A phenylalanine in a loop beside a run of strands is the most distinctive residue of the site examined here, on an Lrp/AsnC family transcriptional regulator from Nitrososphaeria. The binder is a 71-residue protein with four helices. All structures and effects on binding are computed, not measured, and reflect how a structure prediction model rates the interface.

Target sequence: MPVAYLLITCNAGLDEEVLSKLNELPEVVEANRVSFGPYDIIVKVEADTIERFNQTVGFDIKRIPNITSAVTLIKNIEEPA

Starting binder: DKKALKMLEEFLEDADENSVYGIVARLYVKLLKKEMTIDEVVKELKKFAEKAKSPNQRAFLYDEAATLQNN

Backbone model:
């Protein structure tokens, strides 16, 4: 079961809207505010299949308005070469 | 906050200690616990980047250090 954590930066003052949209996604199992560096939200994604995982992390989250950046920490998968 | 710390600690439970994702998560846990400052984390990220196994891992760590340094 693929799992990832994302650290998300939002446009100023819009982290509540982003958080609400994240919680609408079925593979987002937890999303909480953070306050270190540029990051506003940490998100945990769990999916049953690689296809659902890639859809959520690669597309559904990225299309949420007001996200300015996202850094993905992927569990148990080799880092980029 | 405490929920964010819990989430990072969950990530670390079975992460490879030598992975760049594990390195970043461990440093951010220390930052959230106020055991390190942003400046100290930036310096450590750069040290790990110099030891990186591949150019992509090095770039990831340097990019994260720059992101923190500019905020």
């Amino acid at each position: 079961m693929p799992v990832a954590y994302l650290l998300i930066t939002c446009n100023a003052g819009l982290d509540e809207e982003v958080l609400s949209k994240l919680n609408e996604l079925p593979e987002v199992v937890e999303a909480n505010r953070v306050s270190f560096g540029p990051y506003d939200i940490i998100v945990k994604v769990e999916a049953d299949t690689i296809e659902r995982f890639n859809q959520t992390v690669g597309f559904d989250i990225k299309r949420i308005p007001n996200i300015t950046s996202a850094v993905t920490l992927i569990k148990n998968i080799e880092e980029p070469a | 906050d405490k929920k964010a710390l819990k989430m990072l600690e969950e990530f670390l439970e079975d992460a490879d200690e030598n992975s760049v994702y594990g390195i970043v998560a461990r440093l951010y846990v220390k930052l959230l616990k106020k055991e390190m400052t942003i400046d100290e984390v930036v310096k450590e990220l750069k040290k790990f980047a110099e030891k990186a196994k591949s150019p992509n891992q090095r770039a990831f760590l340097y990019d994260e250090a720059a992101t923190l340094q500019n905020n």

Each step makes two replacements in the reference, the best binder up to that point. Only an improved variant is carried forward.

Step 1 changes Y to L at position 21, in helix 2, and L to K at position 68, in helix 4. Y21 rests on target L73 and I74, while L68 grazes target G37 and P38. The modeled complex suggests that the pair loosens binding. No reliable pose emerges, so lost aromatic packing and added charge remain only possible causes.

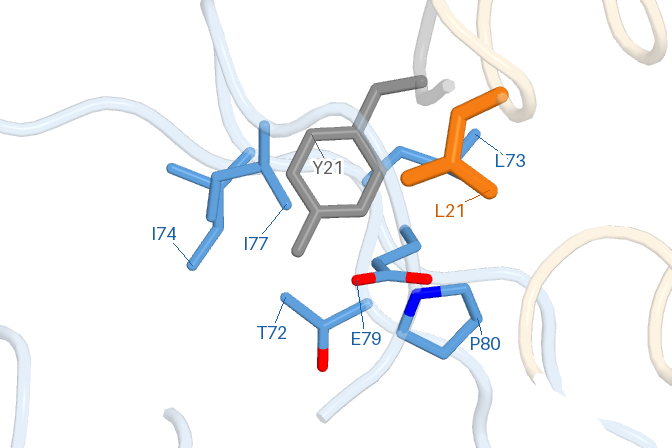
Y to L at position 21 is shown near target L73 and I74, with the old side chain gray, the new one orange and target residues blue. Only one of the repeated predictions is pictured each time, with dashes for its possible hydrogen bonds; the text goes by what most predictions agree on, which may be fewer bonds.

Step 2 changes A to R at position 4 and F to Q at position 11, both in helix 1. A4 touches target V34, and F11 covers target Y5, L73, I74 and K75. According to the structural model, binding decreases greatly. The pose is uncertain, but both new side chains are polar and probably suit these largely hydrophobic patches poorly.

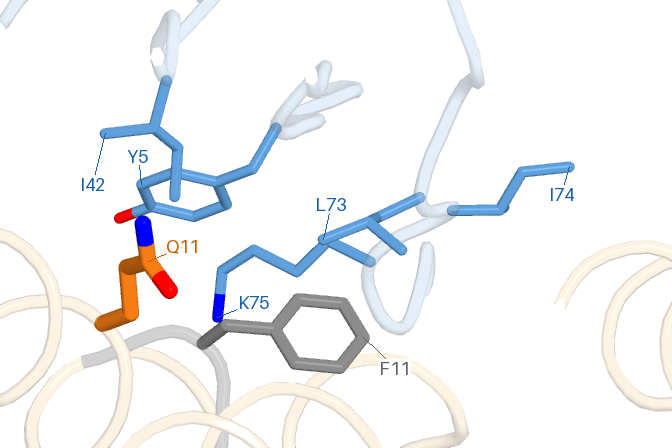
F to Q at position 11 is shown with target Y5, L73, I74 and K75.

Step 3 changes F to L at position 11, on that same patch, and N to S at position 71, where the binder's last residue meets target P38. The variant is a better predicted binder and becomes the reference. L11 keeps target Y5 and L73, and S71 touches target G37 as well as P38. Binder E10 gains a hydrogen bond to target Y5, while binder V24 and F60 reach target L73. A smaller side chain that is still hydrophobic may let the helices settle closer.

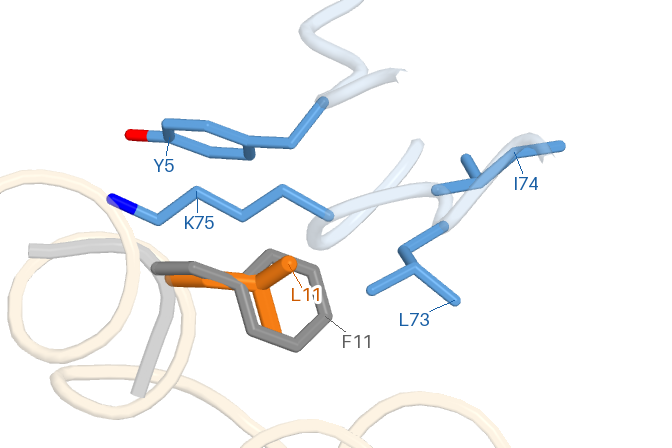
F to L at position 11 is shown beside target Y5 and L73.

Step 4 changes E to Q at position 10 and L to V at position 32. E10 forms a salt bridge with target K44 and hydrogen bonds with target Y5 and K75, but lies near the like-charged target E30. L32 contacts target F36. Predicted binding persists essentially unchanged, and the reference stands. Q10 only leans on target Y5, and V32 retains target F36. Relief of repulsion may offset the lost salt bridge, as may a new hydrogen bond from binder D14 to target Y5.

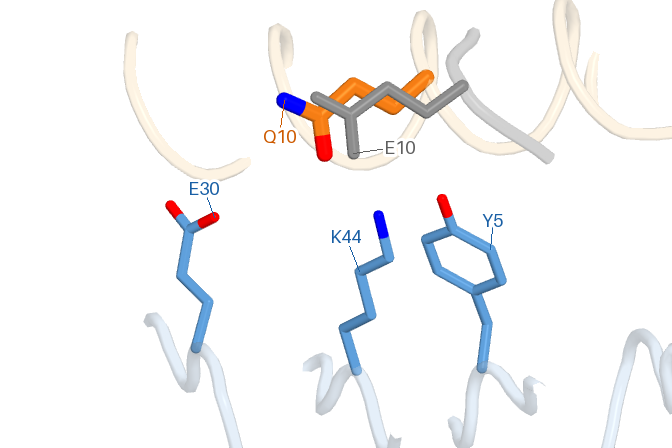
E to Q at position 10 is shown among target Y5, E30 and K44.

Step 5 changes Y to S at position 21, against target L73 and I74, and T to L at position 67, against target P38. The variant is expected to bind less tightly than the reference. S21 touches target L73 and hydrogen bonds to the backbone of target I74, while L67 merely brushes target P38 and Y39. Together with step 1, this suggests that the ring at position 21 is useful, though neither step isolates it.

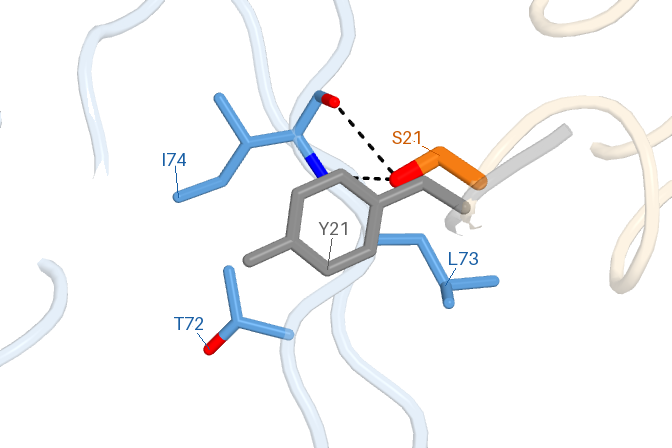
Y to S at position 21 is shown with target T72, L73 and I74.

Step 6 changes F to L at position 60 and E to D at position 64, both in helix 4. F60 lies on target V71 and L73; E64 touches target V71 and hydrogen bonds to target Y39. The modeled complex suggests much looser binding. The pose shifts, L60 moves to target T72, and D64 keeps only target V71. Binder E10 loses its hydrogen bonds to target Y5 and K75. The shorter side chains probably lack the reach to hold helix 4 in place.

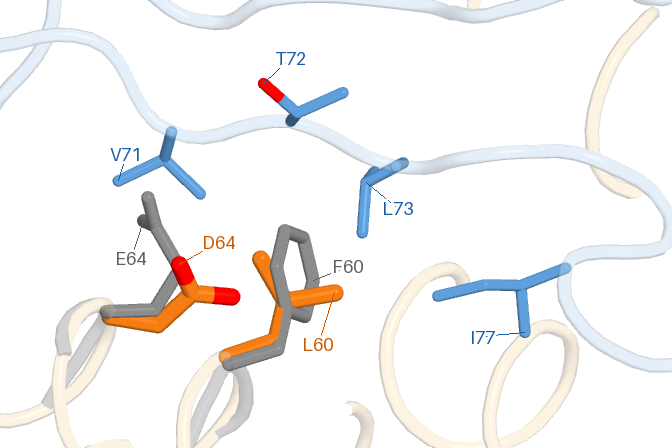
F to L at position 60 and E to D at position 64 are shown near target V71, T72 and L73, with the old binder laid onto the new pose.

Step 7 changes A to W at position 4, next to target V34, and T to W at position 67, next to target P38. According to the structural model, binding falls sharply. W4 contacts target V34 and F36, and W67 moves to target S69. Binder Y28 and L31 both lose target F36, which suggests that the added bulk displaces helix 2. Both long side chains tried at position 4 thus belong to much weaker predicted binders.

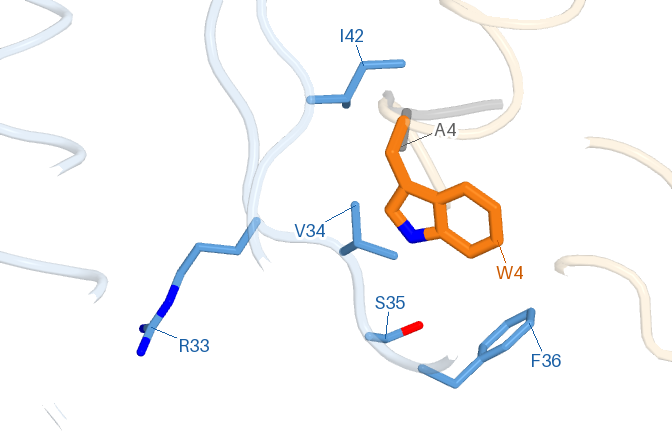
A to W at position 4 is shown with target V34 and F36.

Step 8 changes D to L at position 1, which skims target R33, and E to Y at position 64, the hydrogen-bond partner of target Y39. The variant is a far worse predicted binder. L1 stays peripheral, Y64 packs against target Y39 without the hydrogen bond, and binder Y28 loses target F36. As in step 6, glutamate's particular length and carboxylate may be what this spot needs.

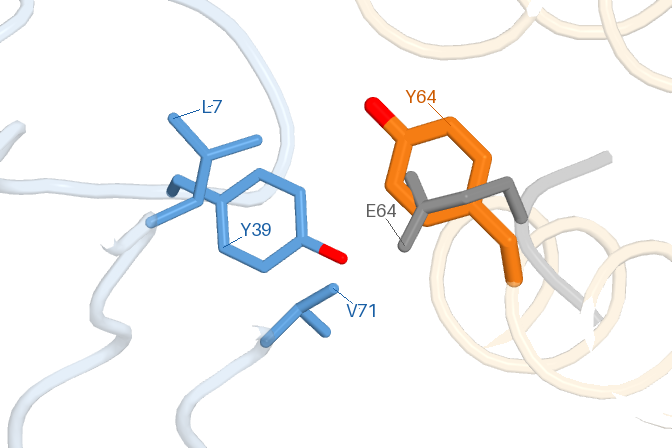
E to Y at position 64 is shown with target L7, Y39 and V71.

Step 9 changes Y to M at position 28, which sits on target L7 and F36, and S back to N at position 71, beside target G37 and P38. Computed binding stays about level, so the reference is kept. M28 preserves both contacts, and N71 keeps only target P38. A flexible hydrophobic chain apparently can stand in for the tyrosine.

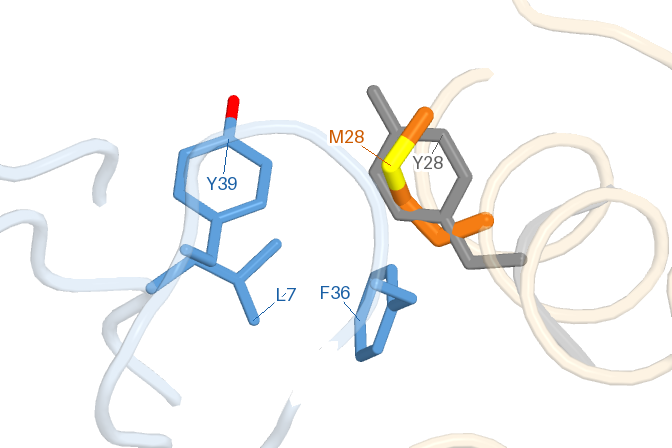
Y to M at position 28 is shown with target L7, F36 and Y39.

Step 10 changes Y to R at position 28, again facing target L7 and F36, and F to Y at position 60, over target V71 and L73. The variant is expected to bind far less tightly. R28 swings to target V71 and L73, Y60 holds no stable contact, and binder Y21 and V24 lose target L73. A charge and a hydroxyl are probably costly in this hydrophobic center.

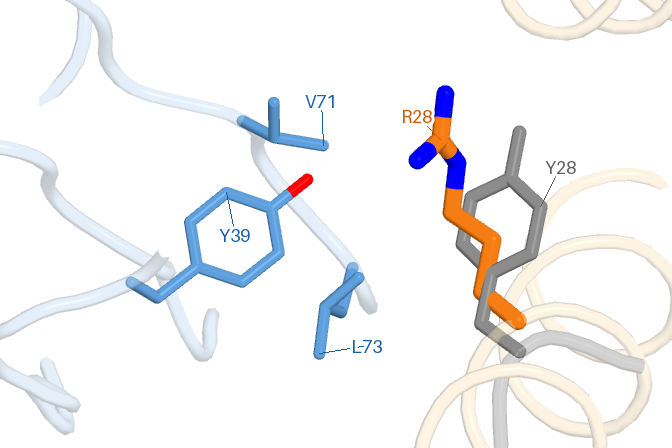
Y to R at position 28 is shown near target Y39, V71 and L73, with the old binder laid onto the new pose.

Step 11 changes L to R at position 32, on target F36, and S to A at position 71, by target G37 and P38. The model suggests that the pair greatly loosens binding. It yields no dependable pose. Since valine is tolerated at position 32 in step 4, a long charged chain against the phenylalanine is a plausible cause.

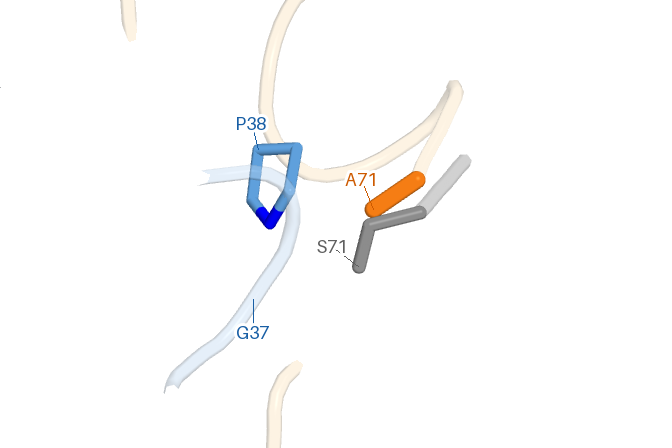
S to A at position 71 is shown beside target G37 and P38.

Step 12 changes K to R at position 6 and E to K at position 13, both in helix 1. K6 has no lasting target contact, and E13 barely reaches target K75. According to the structural model, binding increases, and the variant becomes the reference. R6 forms a salt bridge with target E30, while K13 remains marginal. Binder S19 and V20 gain backbone hydrogen bonds with target I77 and E78, respectively. The arginine may help by offsetting the repulsion between binder E10 and target E30.

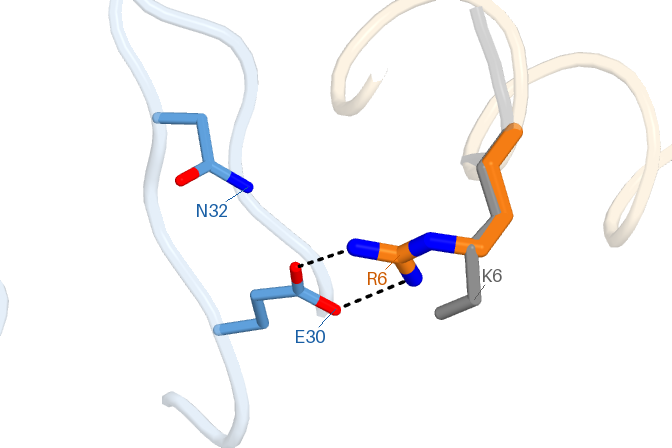
K to R at position 6 is shown with target E30 and N32.

Step 13 changes V to P at position 20 and K to E at position 43. V20 shares a backbone hydrogen bond with target E78 and touches target E79; K43, in helix 3, has no regular contact. The variant is a much worse predicted binder. Neither new residue engages the target. Proline lacks an amide hydrogen and constrains the backbone, so it may break the pairing with the target's tail.

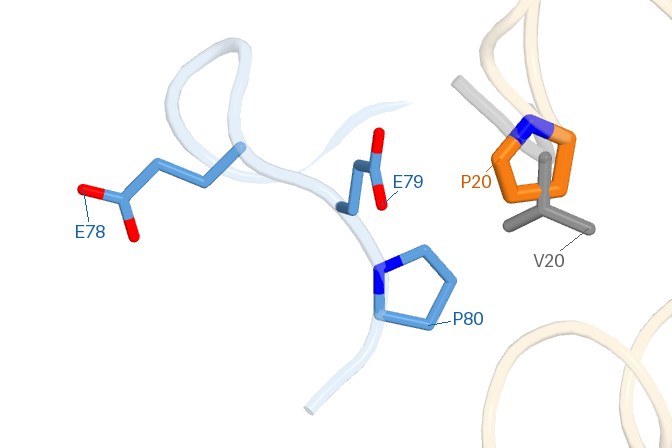
V to P at position 20 is shown near target E78, E79 and P80.

Step 14 changes N to F at position 56 and Q to A at position 57, in helix 4. N56 hydrogen bonds to the backbone of target P80 and A81, and Q57 touches target E79. Predicted binding improves, giving a new reference. F56 packs against target E79 and P80, and A57 nearly loses contact. Binder V20 shifts its backbone hydrogen bond to target E79, and binder S54 meets target A81. A ring against proline may hold the tail better than exposed hydrogen bonds do.

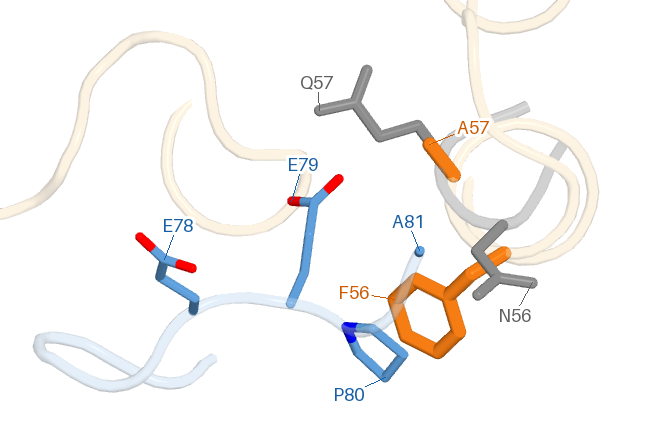
N to F at position 56 and Q to A at position 57 are shown with target E79, P80 and A81.

Step 15 changes L to Q at position 11, on target Y5 and L73, and Y to W at position 28, on target L7 and F36. The variant is expected to bind much less tightly. W28 extends to target V71 and L73, but Q11 loses target L73, and binder E10 loses its hydrogen bonds to target Y5 and K75. As in step 2, a polar residue at position 11 is suspect, although crowding by tryptophan cannot be excluded.

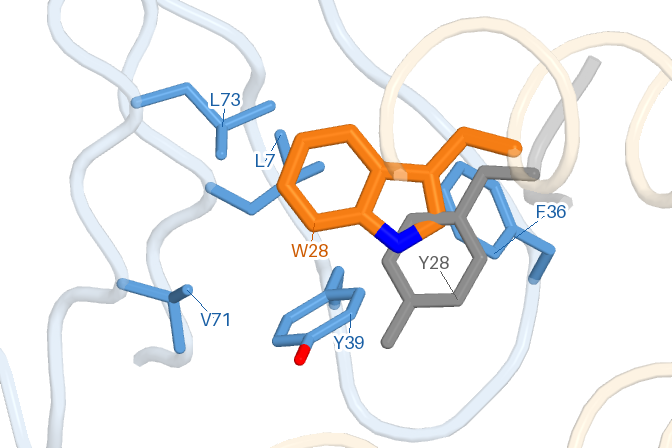
Y to W at position 28 is shown with target L7, F36, V71 and L73.

Step 16 changes K to E at position 43 and F to H at position 48, two helix 3 residues without steady target contacts. The modeled complex suggests tighter binding, and the variant becomes the reference. Neither new residue touches the target, so contacts do not explain the gain. The presence of E43 here does point to proline as the likelier cause in step 13.

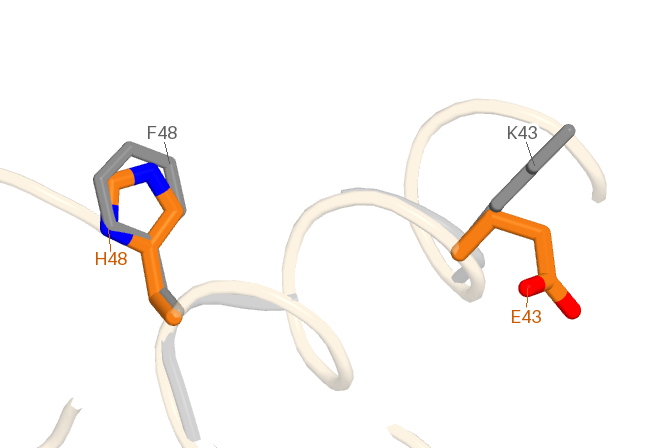
K to E at position 43 and F to H at position 48 are shown with no target residue close enough to draw.

Step 17 changes V to P at position 20, whose backbone now bonds to target E79, and V to I at position 24, against target L73. According to the structural model, binding drops greatly. I24 keeps its contact, but P20 disengages and binder Y21 also loses target E79. Proline again appears to release the tail.

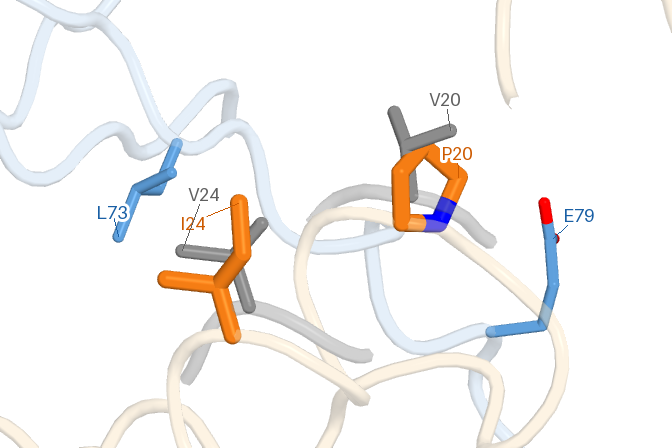
V to I at position 24 and V to P at position 20 are shown with target L73 and E79.

The best design is the reference from step 16, which carries the replacements of steps 3, 12, 14 and 16. Its interface is modeled with confidence, and its predicted binding is far better than that of the starting binder.

Final binder: DKKALRMLEELLKDADENSVYGIVARLYVKLLKKEMTIDEVVEELKKHAEKAKSPFARAFLYDEAATLQNS

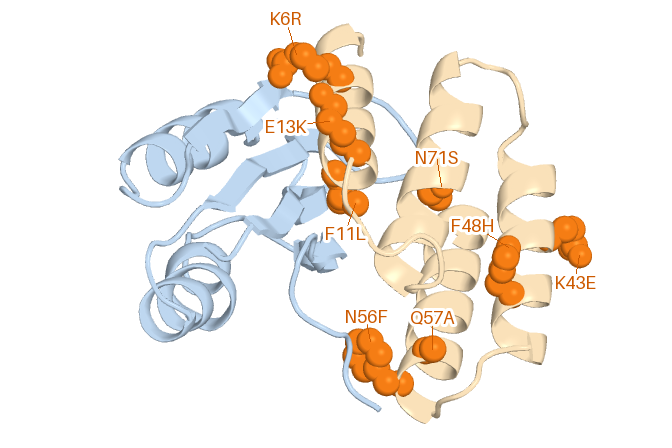
The whole final complex is shown with the target pale blue, the binder pale orange and side chains that differ from the start as orange spheres.

The predictions favor a hydrophobic center, though paired replacements leave individual contributions inferred. Binder Y28, L31 and L32 surround target F36, with methionine tolerated at 28 and valine at 32. Binder L11, Y21, V24 and F60 gather on target L73, while the untested M7 and L8 cover target I42. Around this center, the predictions favor binder R6 against target E30, glutamate at 64 to bond with target Y39, and small residues at 4 and 67. The target's tail appears to suit an available backbone hydrogen bond at binder position 20 and an aromatic ring at 56. They disfavor polar or charged replacements at binder positions 11, 28, 32 and 60, smaller residues at 21 and 60, bulk at 4 and 67, and proline at 20.